Designing a minibinder against a Roseateles CAP domain

How does a small protein grip a surface where greasy side chains lie among charges and exposed backbone? Covering hydrocarbon is favorable, but each polar group taken out of water needs a new partner. That is the problem posed by our target, a CAP domain-containing protein from Roseateles.

The target sequence, possibly one domain of the full protein: MAGLLACGMAWAQQAPLPACQPSAEQVLQHLNALRASPRSCGGAPPLPAAGPLRWHERLADSSQRYAEELARRDLISHQGLQAATLRERLRQSGYRLRNAGENLAAGPGNLDEALAQWLLSPAHCDNLMAPEFEHAGLACVAAPGRYGHFWVLHLGRSLPD

The starting minibinder: MKYIKEFLTDEEFKEFKEFFEKNKDALLKGEPLSEEDQKIFEKYKKYFAKGFRPGWLDDKENK

Every structure here is modelled, so every effect on binding is a prediction rather than a measurement. Each mutant is made from the running best, initially the starting minibinder, and compared with it. Its mutations carry forward only if it does better.

1. True or false: with Leu28→Met and Phe52→Met, the binder no longer binds as well as the running best? True, it is predicted to bind far less well. Leu28, on the binder's second helix, rests against the target's Asp112, Leu115 and Ala116. Methionine keeps Leu115 and a backbone hydrogen bond to target Arg39, but trades the other two for Leu34. In the binder's loop, Met52 loses target Ala105. Flexible chains may fill these places less snugly, though either mutation could be responsible.

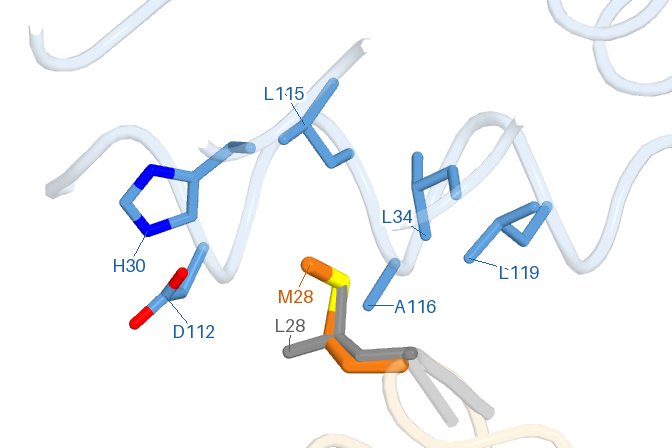
Leu28→Met, with the old side chain gray, the new one orange, and target residues including Leu34, Leu115 and Ala116 blue. Here and below, any dashes link polar atoms that lie close in one sampled model; the text goes by what most predictions agree on, which may be fewer bonds.

2. Can you tell me if Glu21→Leu with Leu28→Phe compromises binding? Yes, predicted binding is severely compromised. Removing the binder's Glu21 should relieve repulsion from target Glu113, yet the mutant finds no convincing bound position. Perhaps phenylalanine is too bulky for the space beside target Leu115 and Ala116, but we have no reliable contacts to check.

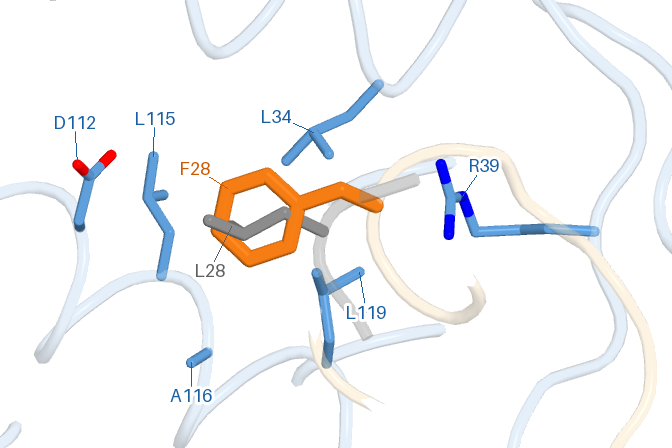
Leu28→Phe among target Leu34, Arg39, Leu115 and Ala116.

3. Say we engineer Phe20→Tyr and Lys24→Met into the binder: gain, loss, or no real change? A predicted loss. The binder's Phe20 lies across target Glu113, Ala116, Gln117 and Leu120. Tyrosine keeps the last three and hydrogen-bonds to the Glu113 backbone, while Met24 adds target Ala116 to the lysine's contact with Glu113. These changes look harmless and do not explain the loss.

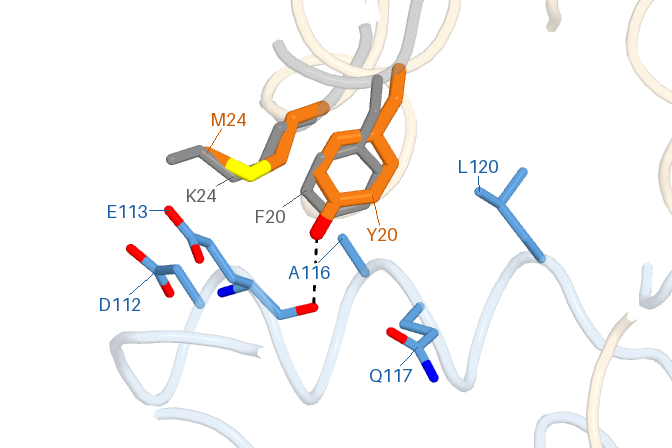
Phe20→Tyr and Lys24→Met beside target Glu113, Ala116, Gln117 and Leu120.

4. With Phe16→Tyr, Leu28→Ile, Lys29→Asn and Glu61→Asp, does the binder become less sticky toward the target? Yes, far less sticky in the model, with no dependable complex. Beforehand, binder Phe16 touches target Leu120, and binder Glu61 pairs with target Arg87. An added hydroxyl, a shorter acid or altered branching at binder position 28 could each disturb the fit.

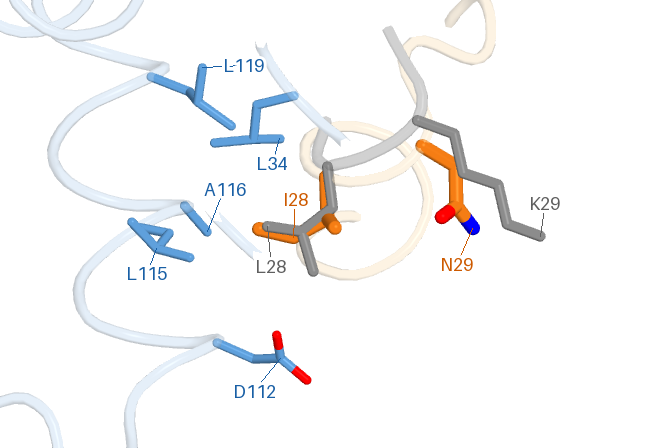
Leu28→Ile and Lys29→Asn, with target Leu34, Asp112, Leu115 and Ala116.

5. Is the mutant with Phe20→Trp, Leu27→Lys, Lys45→Arg and Pro54→Ser predicted to bind more strongly? No, it appears to bind much more weakly, and its placement is uncertain. In the running best, binder Phe20 and Leu27 both cover target Leu120, while Pro54 meets target Ala123 and His124. A larger ring and a charge may suit the greasy Leu120 patch poorly, but the four mutations cannot be separated.

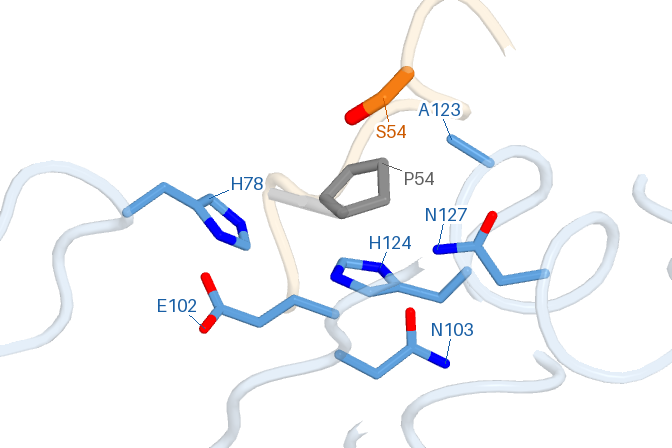
Pro54→Ser, laid onto the earlier design's pose, near target His78, Ala123 and His124.

6. True or false: Tyr3→Arg, Gly55→Ser, Asp58→Asn and Asn62→Ile leave the binder weaker than the running best? True, it is expected to bind less well. The binder shifts, and its Arg3 only grazes target Tyr147, where tyrosine made solid contact. Ser55 loses glycine's backbone hydrogen bonds to target His78 and Glu102, possibly because a side chain hinders close approach. Binder Asn58 gains bonds to the backbone of target Arg146 and Tyr147, apparently too little compensation.

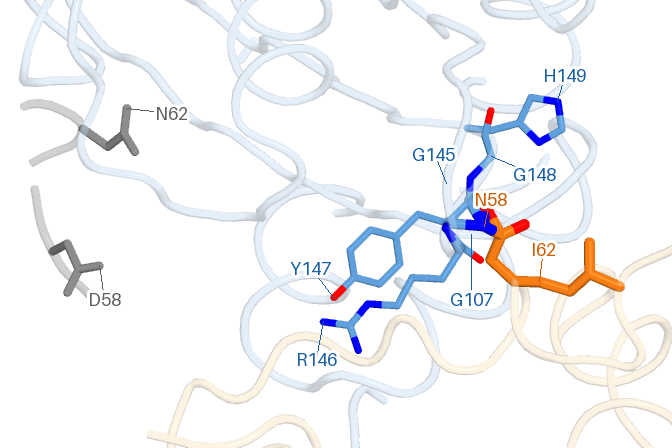
Asn62→Ile and Asp58→Asn, with the old binder laid onto the new pose and target Gly107, Arg146 and Tyr147 drawn.

7. Does Phe52→Leu with Asp58→Asn compromise binding? No, computed binding is about the same. The binder's Phe52 leans on target Ala105, Gln117 and His124; in the shifted complex, Leu52 instead makes a backbone hydrogen bond to His124. Binder position 58 has no lasting contact before or after. The aromatic ring therefore seems dispensable, but with no gain, neither mutation is kept.

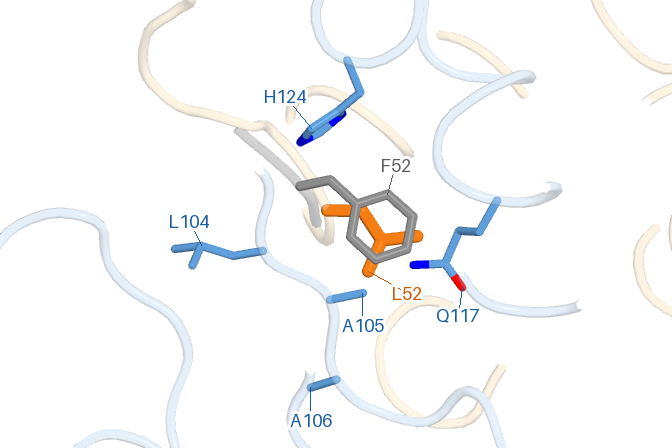
Phe52→Leu near target Ala105, Gln117 and His124.

8. Suppose we introduce Glu6→Trp and Phe20→Tyr: gain, loss, or no real change? A large predicted loss, with no trustworthy bound arrangement. Tryptophan cannot reproduce the salt bridge from binder Glu6 to target Arg146, and tyrosine adds a polar group to the ring covering target Ala116 and Leu120. Both Tyr20 mutants so far have lost ground, which casts suspicion on the hydroxyl without isolating it.

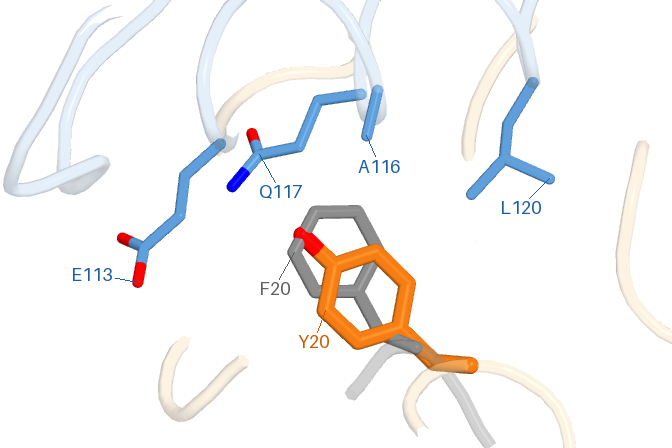
Phe20→Tyr with target Glu113, Ala116, Gln117 and Leu120.

9. If you can, tell me: do Leu27→Phe and Gly30→Gln make the binder less sticky? Yes, the prediction is less sticky. Binder Phe27 retains leucine's contact with target Leu120 and its backbone bond to Arg39. Gln30 settles against that arginine, which glycine only brushed, and bonds to the backbone of target Pro38. The binder also moves, but the contacts themselves do not account for the decline.

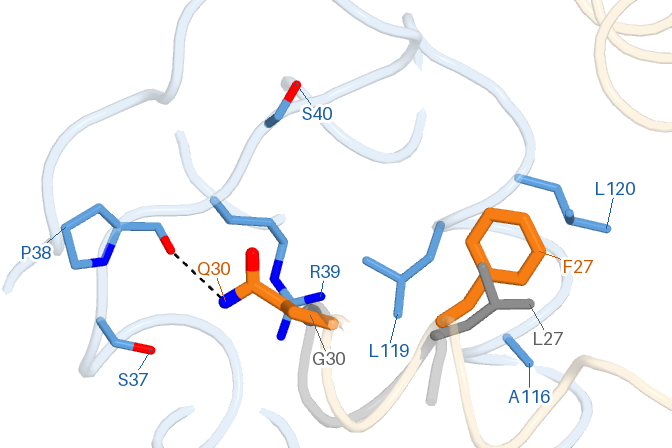
Leu27→Phe and Gly30→Gln near target Pro38, Arg39 and Leu120.

10. Is the mutant with Glu6→Asp, Leu27→Ile, Pro54→Met and Asn62→Ser predicted to bind more strongly? No, it appears comparable. Binder Asp6 preserves the salt bridge to target Arg146 and adds a hydrogen bond to Tyr147. Ile27 reaches target Ala116 and Leu119 as well as Leu120. Met54, however, gives up proline's close fit against target Ala123 and His124 and its backbone bond to His78. Gains and losses may cancel, and the running best stands.

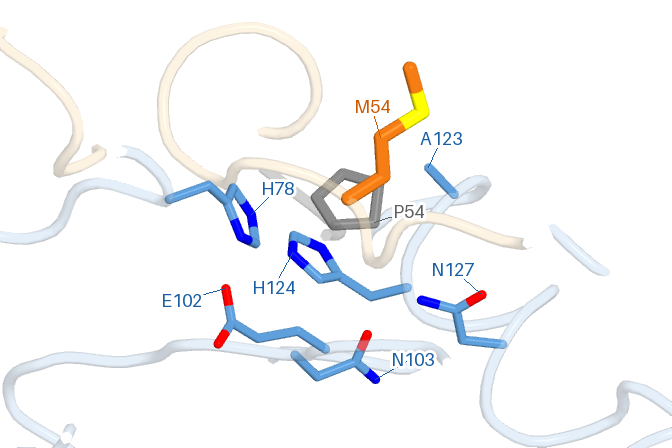
Pro54→Met among target His78, Glu102, Ala123 and His124.

11. True or false: with Met1→Phe, Phe52→Tyr, Arg53→Gln and Lys63→Ala, the binder falls short of the running best? True, modelled binding is weaker. Binder Tyr52 gains backbone bonds to target His78 and His124 but leaves Ala105 and Gln117. Gln53 keeps arginine's backbone bond to target His78 and loses the one to His124. The binder's new end residues only skim the surface, so the rearranged loop is a plausible cause.

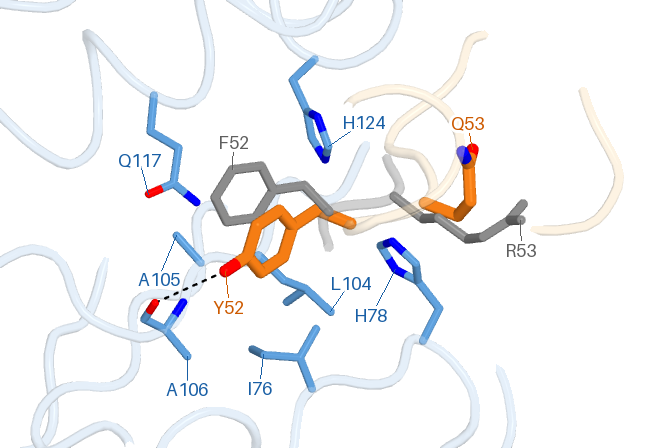
Phe52→Tyr and Arg53→Gln near target His78, Ala105, Gln117 and His124.

12. Can you tell me if Asp58→Asn with Asn62→Glu compromises binding? No, predicted binding is intact, though no better. The binder shifts, but its residue 58 still has no steady partner. Glu62 comes just within reach of target Arg87 and Leu97, where asparagine made no regular contact. So glancing an encounter between opposite charges is probably worth little in water.

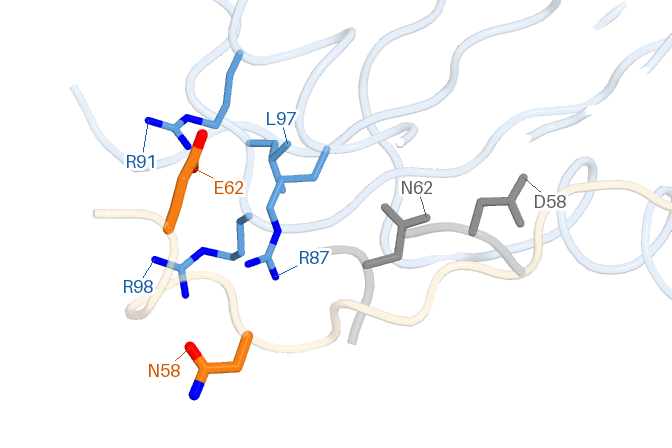
Asn62→Glu and Asp58→Asn, with the old binder laid onto the new pose and target Arg87, Leu97 and Arg98 drawn.

13. Say we build in Leu27→Ile, Ala49→Glu, Phe52→Leu and Arg53→Gln: gain, loss, or no real change? A predicted gain, and all four mutations enter the running best. Binder Ile27 again extends from target Leu120 to Ala116 and Leu119, keeping its backbone bond to Arg39. Glu49 meets target Pro122, whereas alanine had no partner. As the binder repositions, its residues 52 and 53 largely let go, and its Phe16 and Phe19 leave target Leu120. Isoleucine's broader hydrophobic coverage may help, but it brought no net gain in mutant 10, so the credit belongs to the combination.

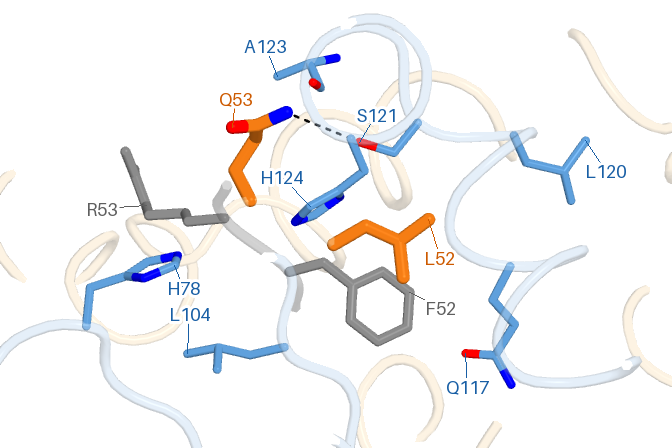
Arg53→Gln and Phe52→Leu, with target His78, Leu104, Gln117 and His124.

14. With Phe20→Met and Pro54→Asp, does the binder become less sticky? Yes, it is computed to be much less sticky. Binder Met20 keeps target Ala116, Gln117 and Leu120 but loses Glu113. Pro54 has no steady contact in this running best, and aspartate scarcely reaches target His78. The binder shifts, and its Glu49 leaves target Pro122. Losing either the broad aromatic face or proline's stiffness could be the cost.

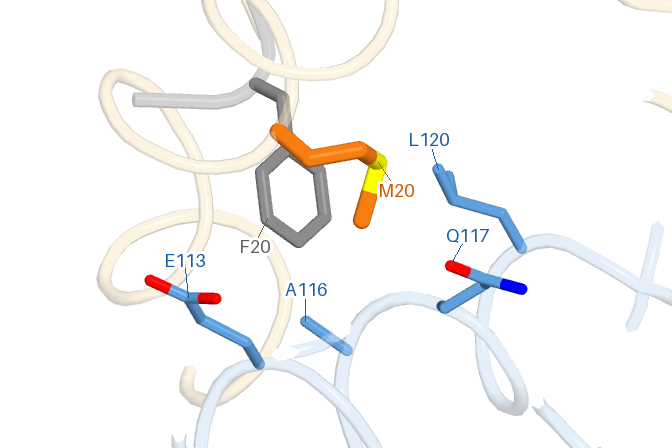
Phe20→Met beside target Glu113, Ala116, Gln117 and Leu120.

15. Is the mutant with Met1→Leu, Leu28→Gln, Glu49→Ala and Leu52→Ile predicted to bind more strongly? No, it appears far weaker and cannot be placed reliably. Of the binder residues replaced, only Leu28 and Glu49 hold steady contacts. Glutamine would bring a polar amide against target Leu115 and Ala116, whose side chains offer no hydrogen bonds, and alanine may be too short to reach target Pro122.

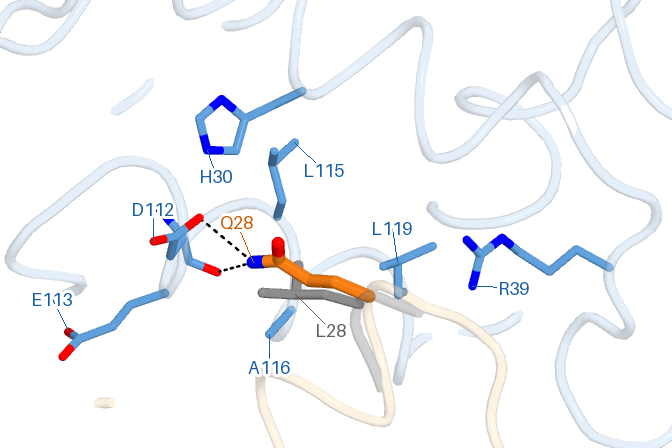
Leu28→Gln among target Arg39, Asp112, Leu115 and Ala116.

16. True or false: with Lys2→Arg, Glu6→Leu, Leu28→Ile and Leu52→Val, the binder no longer binds as well? True, predicted binding drops sharply. Binder Ile28 keeps target Arg39 and Asp112 but loses Leu115 and Ala116, and Glu49 leaves target Pro122 as the complex shifts. The other mutated positions go from no steady contact to faint contact at most. Isoleucine branches nearer the backbone than leucine does, so shape may matter here as much as greasiness.

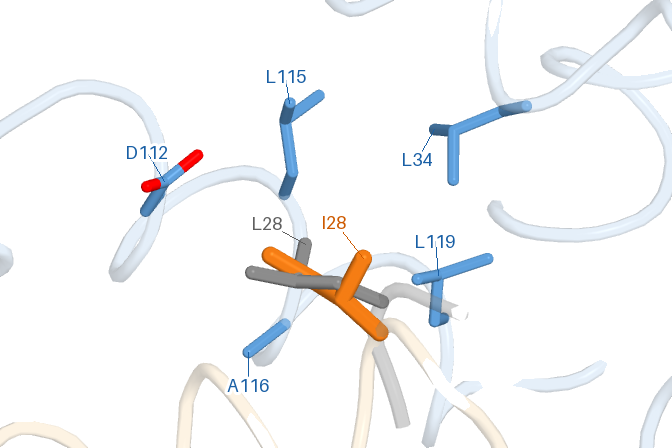
Leu28→Ile near target Asp112, Leu115, Ala116 and Leu119.

17. Does Glu6→Asp with Lys24→Leu compromise binding? It doesn't; it strengthens predicted binding, and both mutations are kept. Binder Glu6 has no steady partner in the running best, whereas Asp6 forms a salt bridge with target Arg146 and a hydrogen bond to Tyr147. Leu24 lies against target Asp112 and Glu113 as lysine did, presumably along their carbon portions. The binder resettles, returning its Phe16 to target Leu120 and bringing its Leu52 onto target Ile76 and His78. The restored charge pair is an appealing explanation, but neither mutation is tested alone.

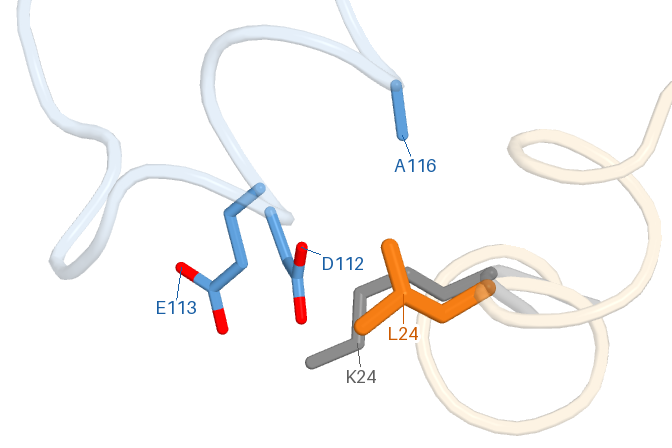
Lys24→Leu beside target Asp112, Glu113 and Ala116.

Mutant 17 is the best design overall and is predicted to bind far better than the start. It carries Glu6→Asp, Lys24→Leu, Leu27→Ile, Ala49→Glu, Phe52→Leu and Arg53→Gln.

Its sequence: MKYIKDFLTDEEFKEFKEFFEKNLDAILKGEPLSEEDQKIFEKYKKYFEKGLQPGWLDDKENK

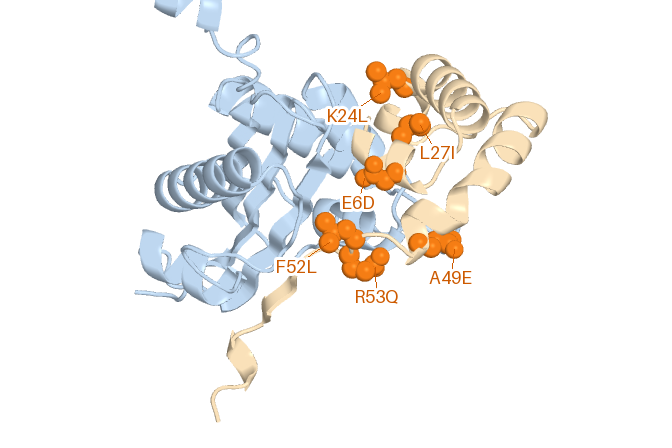
The whole final complex, with the target pale blue, the binder pale orange, and side chains that differ from the start as orange spheres.

So what does this target want? The predictions favor a closely fitted hydrophobic face over the target helix running from Asp112 to Leu120. The binder supplies Phe20, Leu24, Ile27 and Leu28, with Phe16, Phe41 and Phe48 also gathering around target Leu120. The backbone at binder positions 27 and 28 holds target Arg39.

Around that core, the favored design sets a short acid, Asp6, against target Arg146 and Tyr147, and puts Tyr3 and Leu52 on target Ile76. Its Gly55, Leu57 and Asp59 pair backbone to backbone with target Glu102, Ala100 and Arg98, while its Trp56 covers target Phe133 and its Asp59 meets the charge of target Arg87.

Above all, the predictions argue against replacing binder Phe20 or Leu28. Every mutant that alters either fares worse, although always in the company of other mutations. More tentatively, they discourage a charge or a ring at binder position 27 and a side chain at position 55, favoring isoleucine at the first and glycine at the second.